# Side-chain changes in a minibinder against a DUF3850 domain-containing protein

The target is a DUF3850 domain-containing protein from Bacillota.

Target sequence: MKVHHLKIKQVFFLAKLQGVKPFEIRKNDRDFQIGDMLVLHELDDYEKETGRTITQVINYVFEESEYLQKGYVIISGEMIGMQLSKD

Starting binder sequence: QLIPEKERERLLKRNAAVARAIIAAAGGSDSEEVIDAKIILDVLEKMAKKKPTAKADHVLRLFTKWLPSLQ

This is the structural model for those sequences.
């Protein structure tokens, strides 16, 4: 099991929290495997980490070259935790 | 699980139309959203030309959830 730390812009972070964007399209520069963890770090408009995070366990990996350009992967996961503001 | 053929055709058309609208609205700029829309559109076009598979239809369902939320 690996833990992958990714950065995500605030608008997509909010969409992920609301469950309306259930996937990520990323360059396949890491070995994303089912069962690995994603920690998504929210970025503000200046691309600085806000300190908020979402943690997911990968449950789906799609890298079929007949559909998806080589070098990319589509991944989705189940949300298992989050670190939001002190509230 | 495979999406029924008529529903699959309808979803492919609708999702492609939404993706094209996002790209056109950007006027040539490449935000992260536009880059994703371009990748998604290419995947959708390839899906339309091939026999359905459970893997591809799962991805089609994921796109279907996301793309309408952008409108």
């Amino acid at each position: 099991m690996k833990v992958h730390h990714l950065k995500i812009k605030q608008v997509f972070f909010l969409a992920k929290l609301q469950g309306v964007k259930p996937f990520e399209i990323r360059k396949n520069d890491r070995d994303f495997q089912i069962g690995d963890m994603l920690v998504l770090h929210e970025l503000d408009d200046y691309e600085k980490e806000t300190g908020r995070t979402i943690t997911q366990v990968i449950n789906y990996v799609f890298e079929e070259s007949e559909y998806l350009q080589k070098g990319y992967v589509i991944i989705s996961g189940e949300m298992i935790g989050m670190q939001l503001s002190k509230d | 699980q495979l999406i029924p053929e008529k529903e699959r055709e309808r979803l492919l058309k609708r999702n492609a139309a939404v993706a094209r609208a996002i790209i056109a609205a950007a006027g040539g700029s490449d935000s992260e959203e536009v880059i994703d829309a371009k990748i998604i559109l290419d995947v959708l076009e390839k899906m339309a030309k091939k026999k359905p598979t459970a893997k591809a239809d799962h991805v089609l369902r994921l796109f279907t959830k996301w793309l309408p939320s952008l409108q």

Every structure and effect reported here comes from computational prediction, not measurement.

## Glu32Asp + Trp66Tyr

Together, the binder changes Glu32Asp + Trp66Tyr are predicted to strengthen binding. In helix 2, Asp32 keeps the glutamate's contact with target Phe12 and adds a salt bridge to target Lys9. In helix 3, Tyr66 still meets target Lys21 and Phe23 but loses the tryptophan's contacts with Phe12, Ala15 and Val20. The new charge pair may help, although this trial cannot separate the changes. Both are carried forward in the working design, the baseline for the next trial.

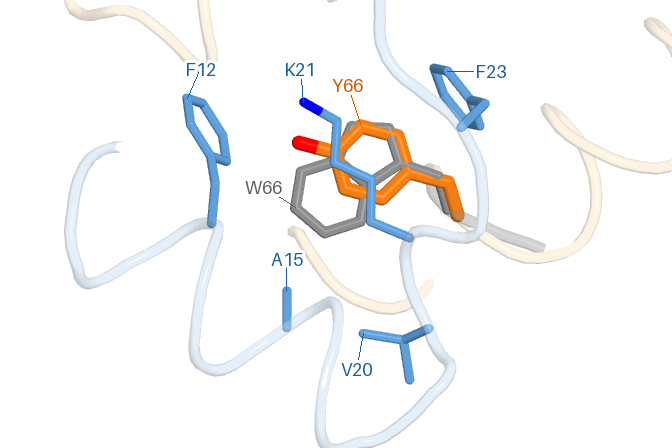
Binder Trp66Tyr, with the old side chain in gray, the new one in orange, and target Phe12, Ala15, Val20, Lys21 and Phe23 in blue. These views use one predicted model apiece and draw its polar contacts as dashes; the text goes by what most predictions agree on, which may be fewer bonds.

## Lys46His

Predicted binding is weaker with Lys46His, so the lysine stays. In helix 2, Lys46 lies against target Tyr67, while histidine touches both Tyr67 and Glu66. The added contact does not explain the loss, though a flexible, positive side chain may suit this acidic neighborhood better than a mostly neutral ring.

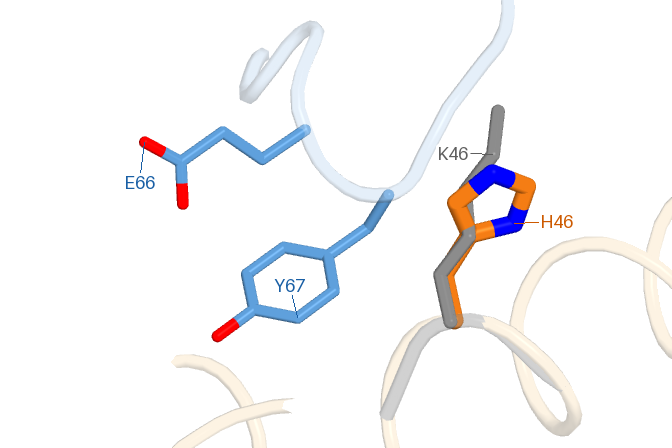
Binder Lys46His beside target Glu66 and Tyr67.

## Thr53Ser

Thr53Ser leaves predicted binding about the same and is not adopted. Either residue at this loop position only grazes target Tyr67, so threonine's extra methyl group appears to contribute little.

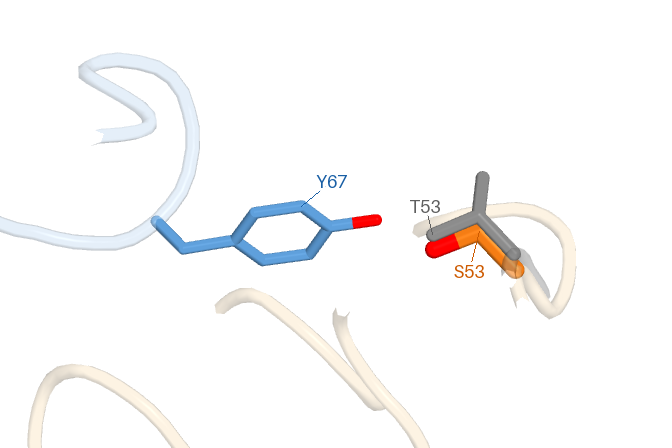
Binder Thr53Ser with target Tyr67.

## Ile39Ala

The Ile39Ala variant is predicted to bind worse and is set aside. Ile39 reaches from helix 2 to target Ile25 and Tyr72, whereas alanine only brushes Ile25. Nearby, binder Ile40 loses target Ile25 and binder Val43 loses target Leu68. Despite some new contacts elsewhere, the small side chain probably leaves this hydrophobic patch underfilled.

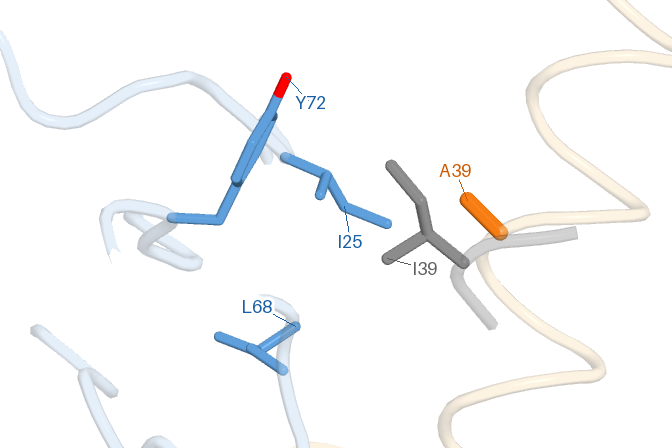
Binder Ile39Ala with target Ile25, Leu68 and Tyr72.

## Phe63Leu

Phe63Leu is predicted to impair binding severely, and phenylalanine is retained. Its ring extends from helix 3 to target Phe23 and Ile74. Leucine reaches only Phe23, and binder Ile40 loses its own contact with that residue. Hydrophobicity alone seems insufficient here, with the ring's reach and flat shape likely to matter.

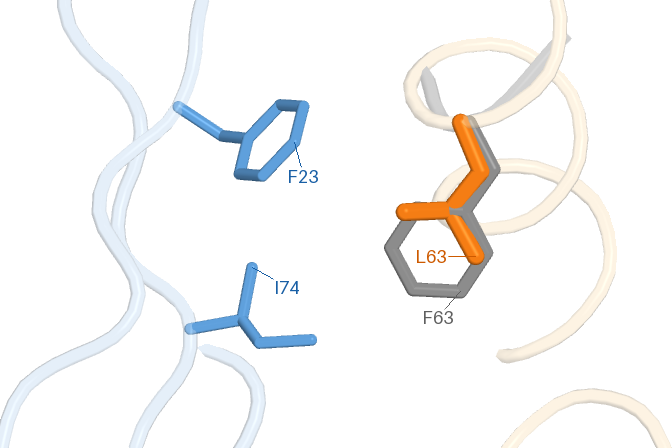
Binder Phe63Leu with target Phe23 and Ile74.

## Asp36Glu + Tyr66Trp

Predicted binding is essentially unchanged by Asp36Glu + Tyr66Trp, and the pair is not kept. Glu36, in helix 2, preserves the salt bridge to target Lys21 but gives up contact with Ile25. Trp66 regains target Phe12, Ala15 and Val20, while binder Asp32 loses Phe12. The changes could each be neutral or could offset one another.

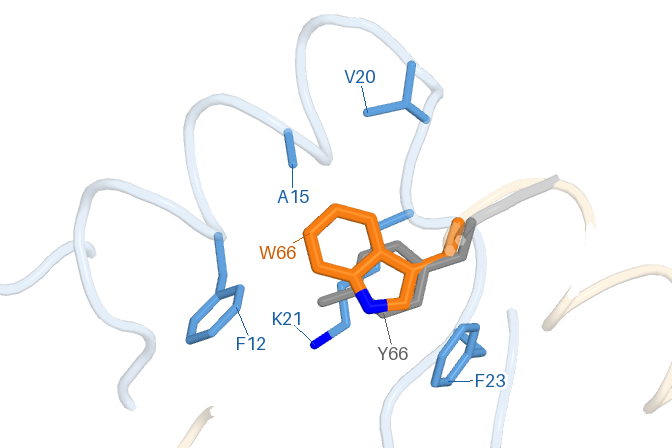
Binder Tyr66Trp with target Phe12, Ala15, Val20, Lys21 and Phe23.

## Lys55Ile

Lys55Ile is predicted to weaken binding and is dropped. Both residues at this helix 3 position make a backbone hydrogen bond to target Tyr60 and touch Phe62, although binder Lys65 loses contact with target Pro22. The local contacts offer no clear explanation. Charge may matter, since Lys55 pairs with target Glu64 in the starting design and isoleucine cannot form such a bridge.

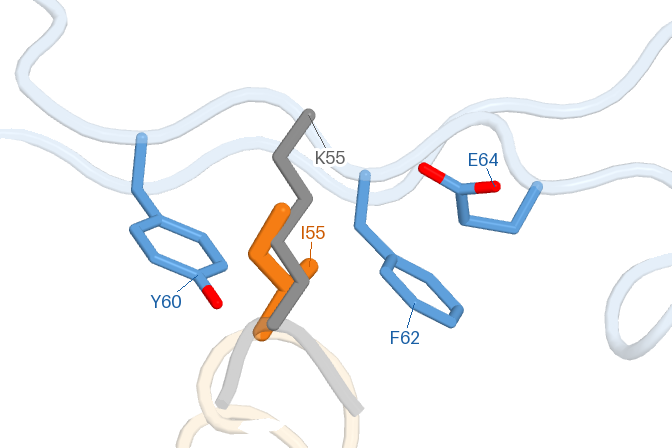
Binder Lys55Ile with target Tyr60, Phe62 and Glu64.

## Leu62Thr

With Leu62Thr, predicted binding is much weaker, so leucine remains. Either side chain contacts target Pro22 and Phe23 from helix 3. Elsewhere, target Tyr60 trades binder Val59 for Lys55, and binder Lys65 gains target Val20. These shifts do not account for so large a loss. Threonine, being smaller, more polar and less favorable in a helix, may cover the nonpolar surface poorly.

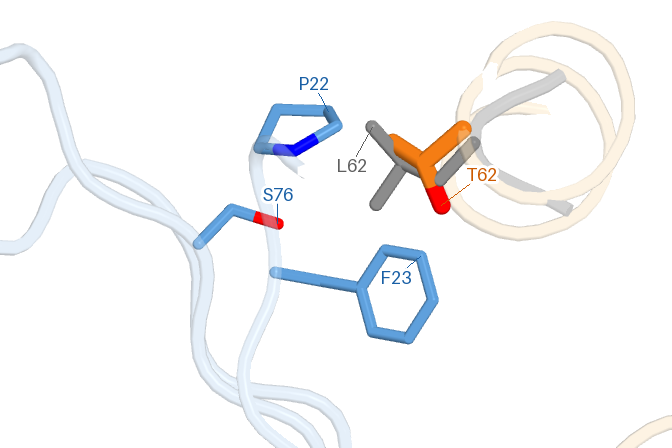
Binder Leu62Thr with target Pro22, Phe23 and Ser76.

## Lys50Arg

Lys50Arg makes no appreciable difference to predicted binding and is not adopted. Arginine keeps this loop residue's contacts with target Glu66 and Tyr67 and adds a hydrogen bond to the Glu66 backbone. Either long, basic side chain appears adequate.

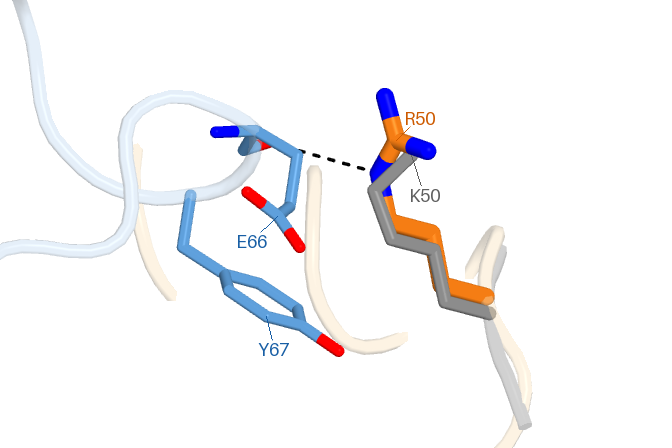
Binder Lys50Arg beside target Glu66 and Tyr67.

## Thr64Ser

Thr64Ser is predicted to improve binding and joins the working design. Neither residue at this helix 3 position makes a persistent contact with the target, so the contacts do not explain the gain. An indirect effect on the helix that carries binder Leu62 and Phe63 is possible.

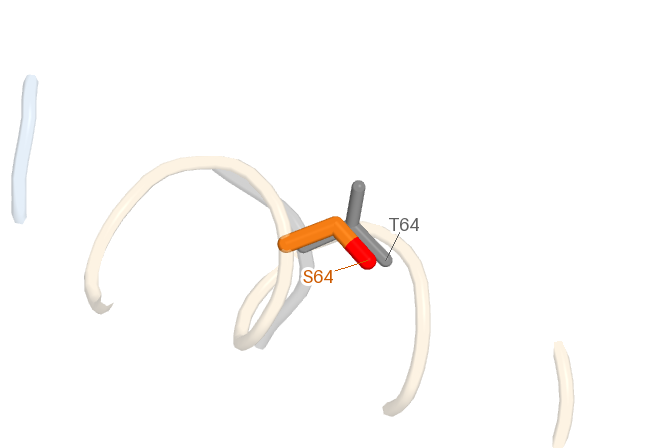
Binder Thr64Ser, with no target residue close enough to be drawn.

## Arg20Lys

Predicted binding holds steady with Arg20Lys, and arginine stays. The change preserves a positive charge in helix 1, at a position where neither side chain consistently touches the target.

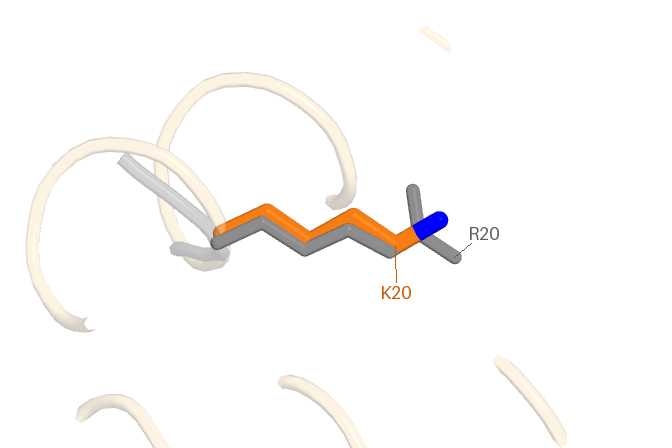
Binder Arg20Lys, with no target residue within drawing range.

## Ala56Gln

The Ala56Gln variant is predicted to bind far worse and is discarded. Ala56, in helix 3, sits against target Tyr67, and glutamine adds a hydrogen bond to that residue. Binder Lys50 exchanges its packing against target Glu66 for a salt bridge, while binder Lys55 loses its bridge to target Glu64. The larger side chain may crowd a close approach, at a cost that the new polar contacts do not repay.

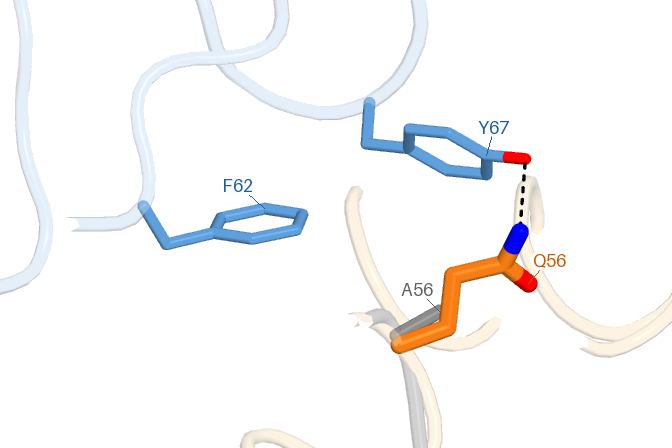
Binder Ala56Gln with target Phe62 and Tyr67.

## Tyr66Arg

Tyr66Arg is predicted to weaken binding sharply, so tyrosine is retained. In the current working design, Tyr66 touches target Val20, Lys21 and Phe23, and arginine keeps only the latter two. Binder Lys65 also loses its hydrogen bond to the target Gly19 backbone, and binder Ser69 loses Val20. An aromatic ring probably suits this largely nonpolar surface better than a positive charge beside target Lys21.

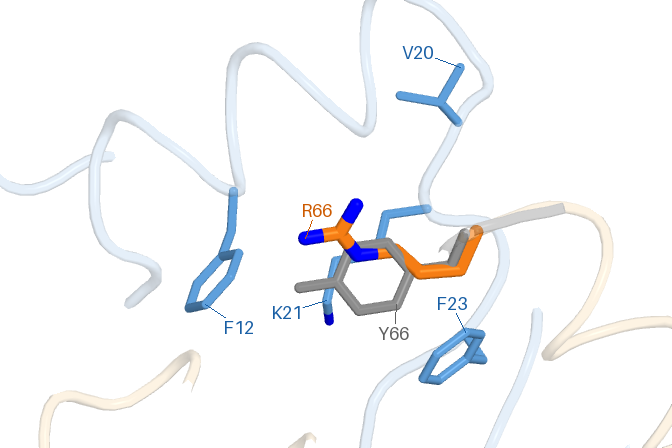
Binder Tyr66Arg with target Phe12, Val20, Lys21 and Phe23.

## Asp36Glu

On its own, Asp36Glu gives stronger predicted binding and enters the working design. Glutamate again keeps the salt bridge to target Lys21 and loses contact with Ile25, so any benefit may lie in better geometry for the charge pair. The result suggests that Tyr66Trp masked a gain in the earlier paired trial, although that design also lacked Ser64.

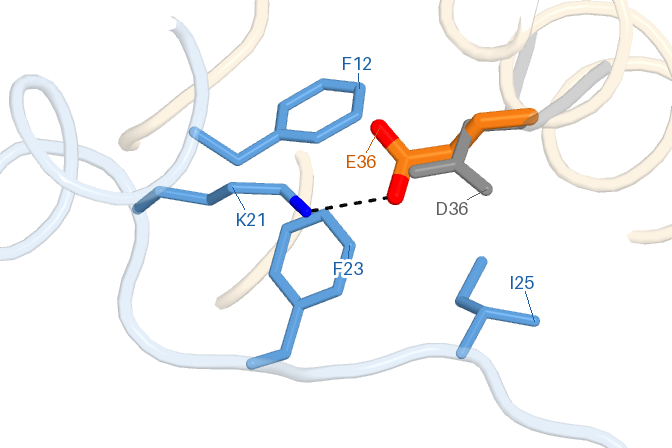
Binder Asp36Glu with target Phe12, Lys21, Phe23 and Ile25.

## Lys51Asn

Lys51Asn has no clear effect on predicted binding and is not carried forward. Both residues make only a glancing contact with target Tyr67 from the binder's loop, so the positive charge seems dispensable here.

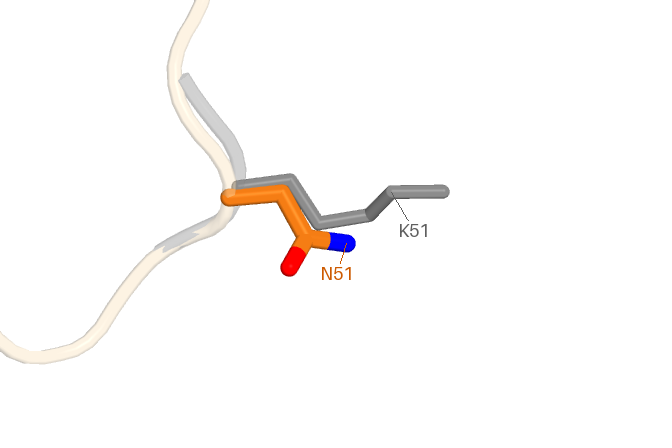
Binder Lys51Asn, with no target residue near enough to be shown.

## Val59Ala

Predicted binding is about the same with Val59Ala, and valine stays. Alanine gives up this helix 3 position's contact with target Phe62 but makes a backbone hydrogen bond to Tyr60. Binder Ala56 now meets Phe62, and binder Leu62 meets Tyr60. Binder Lys55 loses its bridge to target Glu64 and gains a hydrogen bond to the target Val61 backbone. These rearrangements may compensate for the smaller side chain.

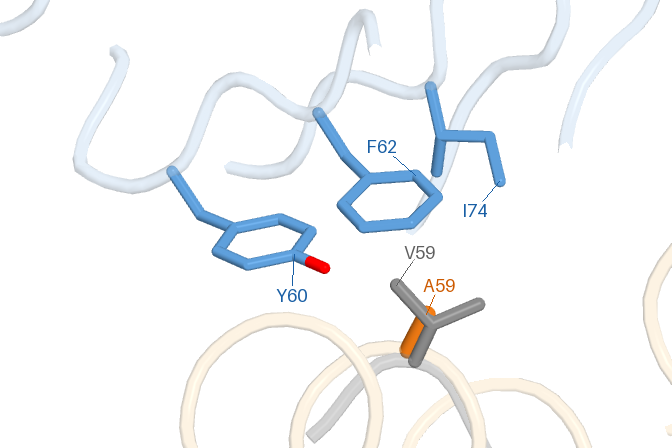
Binder Val59Ala with target Tyr60, Phe62 and Ile74.

## His58Arg + Phe63Ile

His58Arg + Phe63Ile is predicted to impair binding, and neither change is kept. In helix 3, Arg58 rests against target Tyr60 as histidine does. Ile63 loses target Ile74 and only skims Phe23. Loss of the ring is a plausible cause given the Phe63Leu result, but this trial isolates neither change.

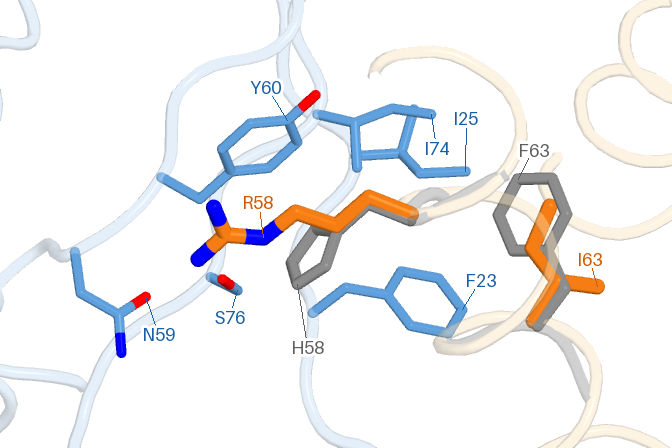
Binder His58Arg + Phe63Ile with target Phe23, Ile25, Asn59, Tyr60, Ile74 and Ser76.

## Ile39Phe + Ser69Lys

Ile39Phe + Ser69Lys leaves predicted binding roughly level and is not adopted. Phe39 keeps target Ile25 and Tyr72 and also reaches Leu68, Gln69 and Ile74. However, binder Glu33, Ile40 and Val43 lose target Phe12, Ile25 and Leu68, respectively. Lys69, in helix 3, touches target Val20 as serine does. The larger ring may simply redistribute the packing, though the separate effects are unknown.

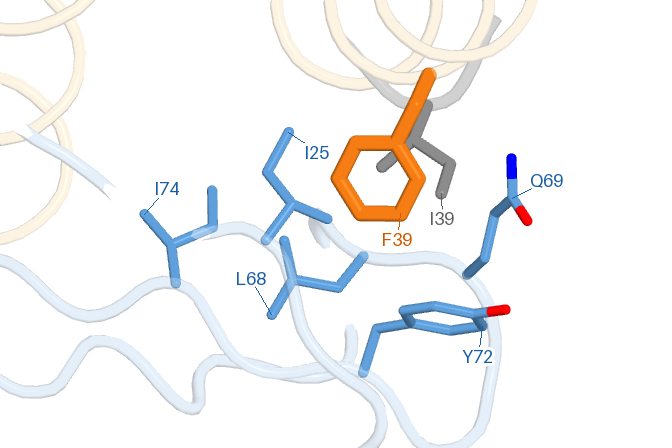
Binder Ile39Phe with target Ile25, Leu68, Gln69, Tyr72 and Ile74.

## Lys55Arg

With Lys55Arg, predicted binding is effectively unchanged, so lysine remains. Arginine preserves the backbone hydrogen bond to target Tyr60, the contact with Phe62 and the salt bridge to Glu64. It also leans against Tyr60 and hydrogen-bonds to the target Val61 backbone, while binder Val59 gains Tyr60. Together with Lys55Ile, this suggests that a long, basic side chain matters more than these additional contacts.

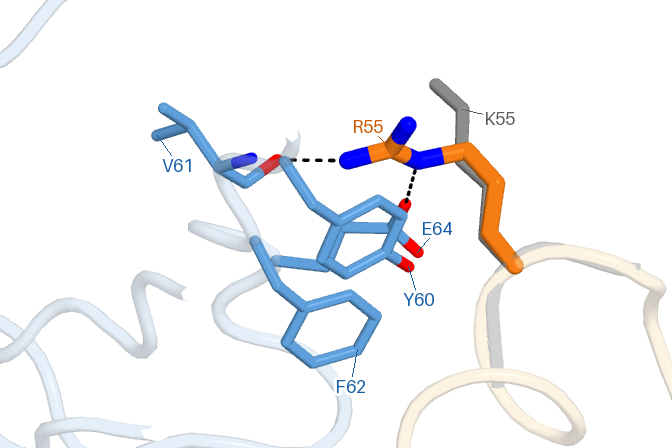
Binder Lys55Arg with target Tyr60, Val61, Phe62 and Glu64.

## The final design

The best design overall carries Glu32Asp + Asp36Glu + Thr64Ser + Trp66Tyr. It is predicted to bind far better than the starting design, and its interface is modelled with confidence.

Final binder sequence: QLIPEKERERLLKRNAAVARAIIAAAGGSDSDEVIEAKIILDVLEKMAKKKPTAKADHVLRLFSKYLPSLQ

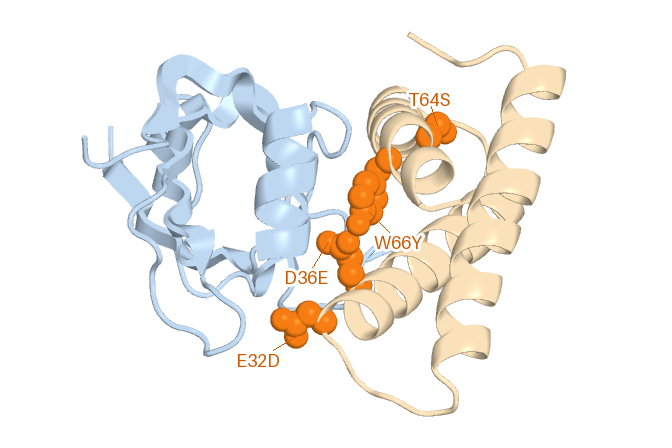
The whole final complex, with the target in pale blue, the binder in pale orange, and side chains that differ from the start as orange spheres.

## What the predictions favor against this target

The predictions favor a hydrophobic center, built from binder helices 2 and 3, over target Pro22, Phe23, Ile25, Tyr72 and Ile74. It is best served by phenylalanine at binder position 63, leucine at 62 and a bulky nonpolar residue such as isoleucine at 39. Position 66 favors an aromatic ring against target Val20, Lys21 and Phe23, with tentative evidence for tyrosine over tryptophan.

Around this center, the predictions favor complementary charges. Binder Glu36 pairs with target Lys21, and binder Asp32 with target Lys9, although the latter's benefit is not isolated. Lysine or arginine suits binder positions 50 and 55, near target Glu66 and Glu64. Beside target Tyr67, lysine is preferred to histidine at position 46, and small alanine to glutamine at 56. Serine is favored at binder position 64 for reasons the contacts do not reveal, while positions 20, 51, 53 and 59 tolerate the changes tried.

The predictions argue most strongly against removing the ring at 63, putting a small polar residue at 62, enlarging 56 or placing a positive charge at 66. They also disfavor trimming 39 to alanine or replacing the basic residue at 55 with a hydrophobic one. Extra contacts or hydrogen bonds alone are an unreliable guide to stronger predicted binding.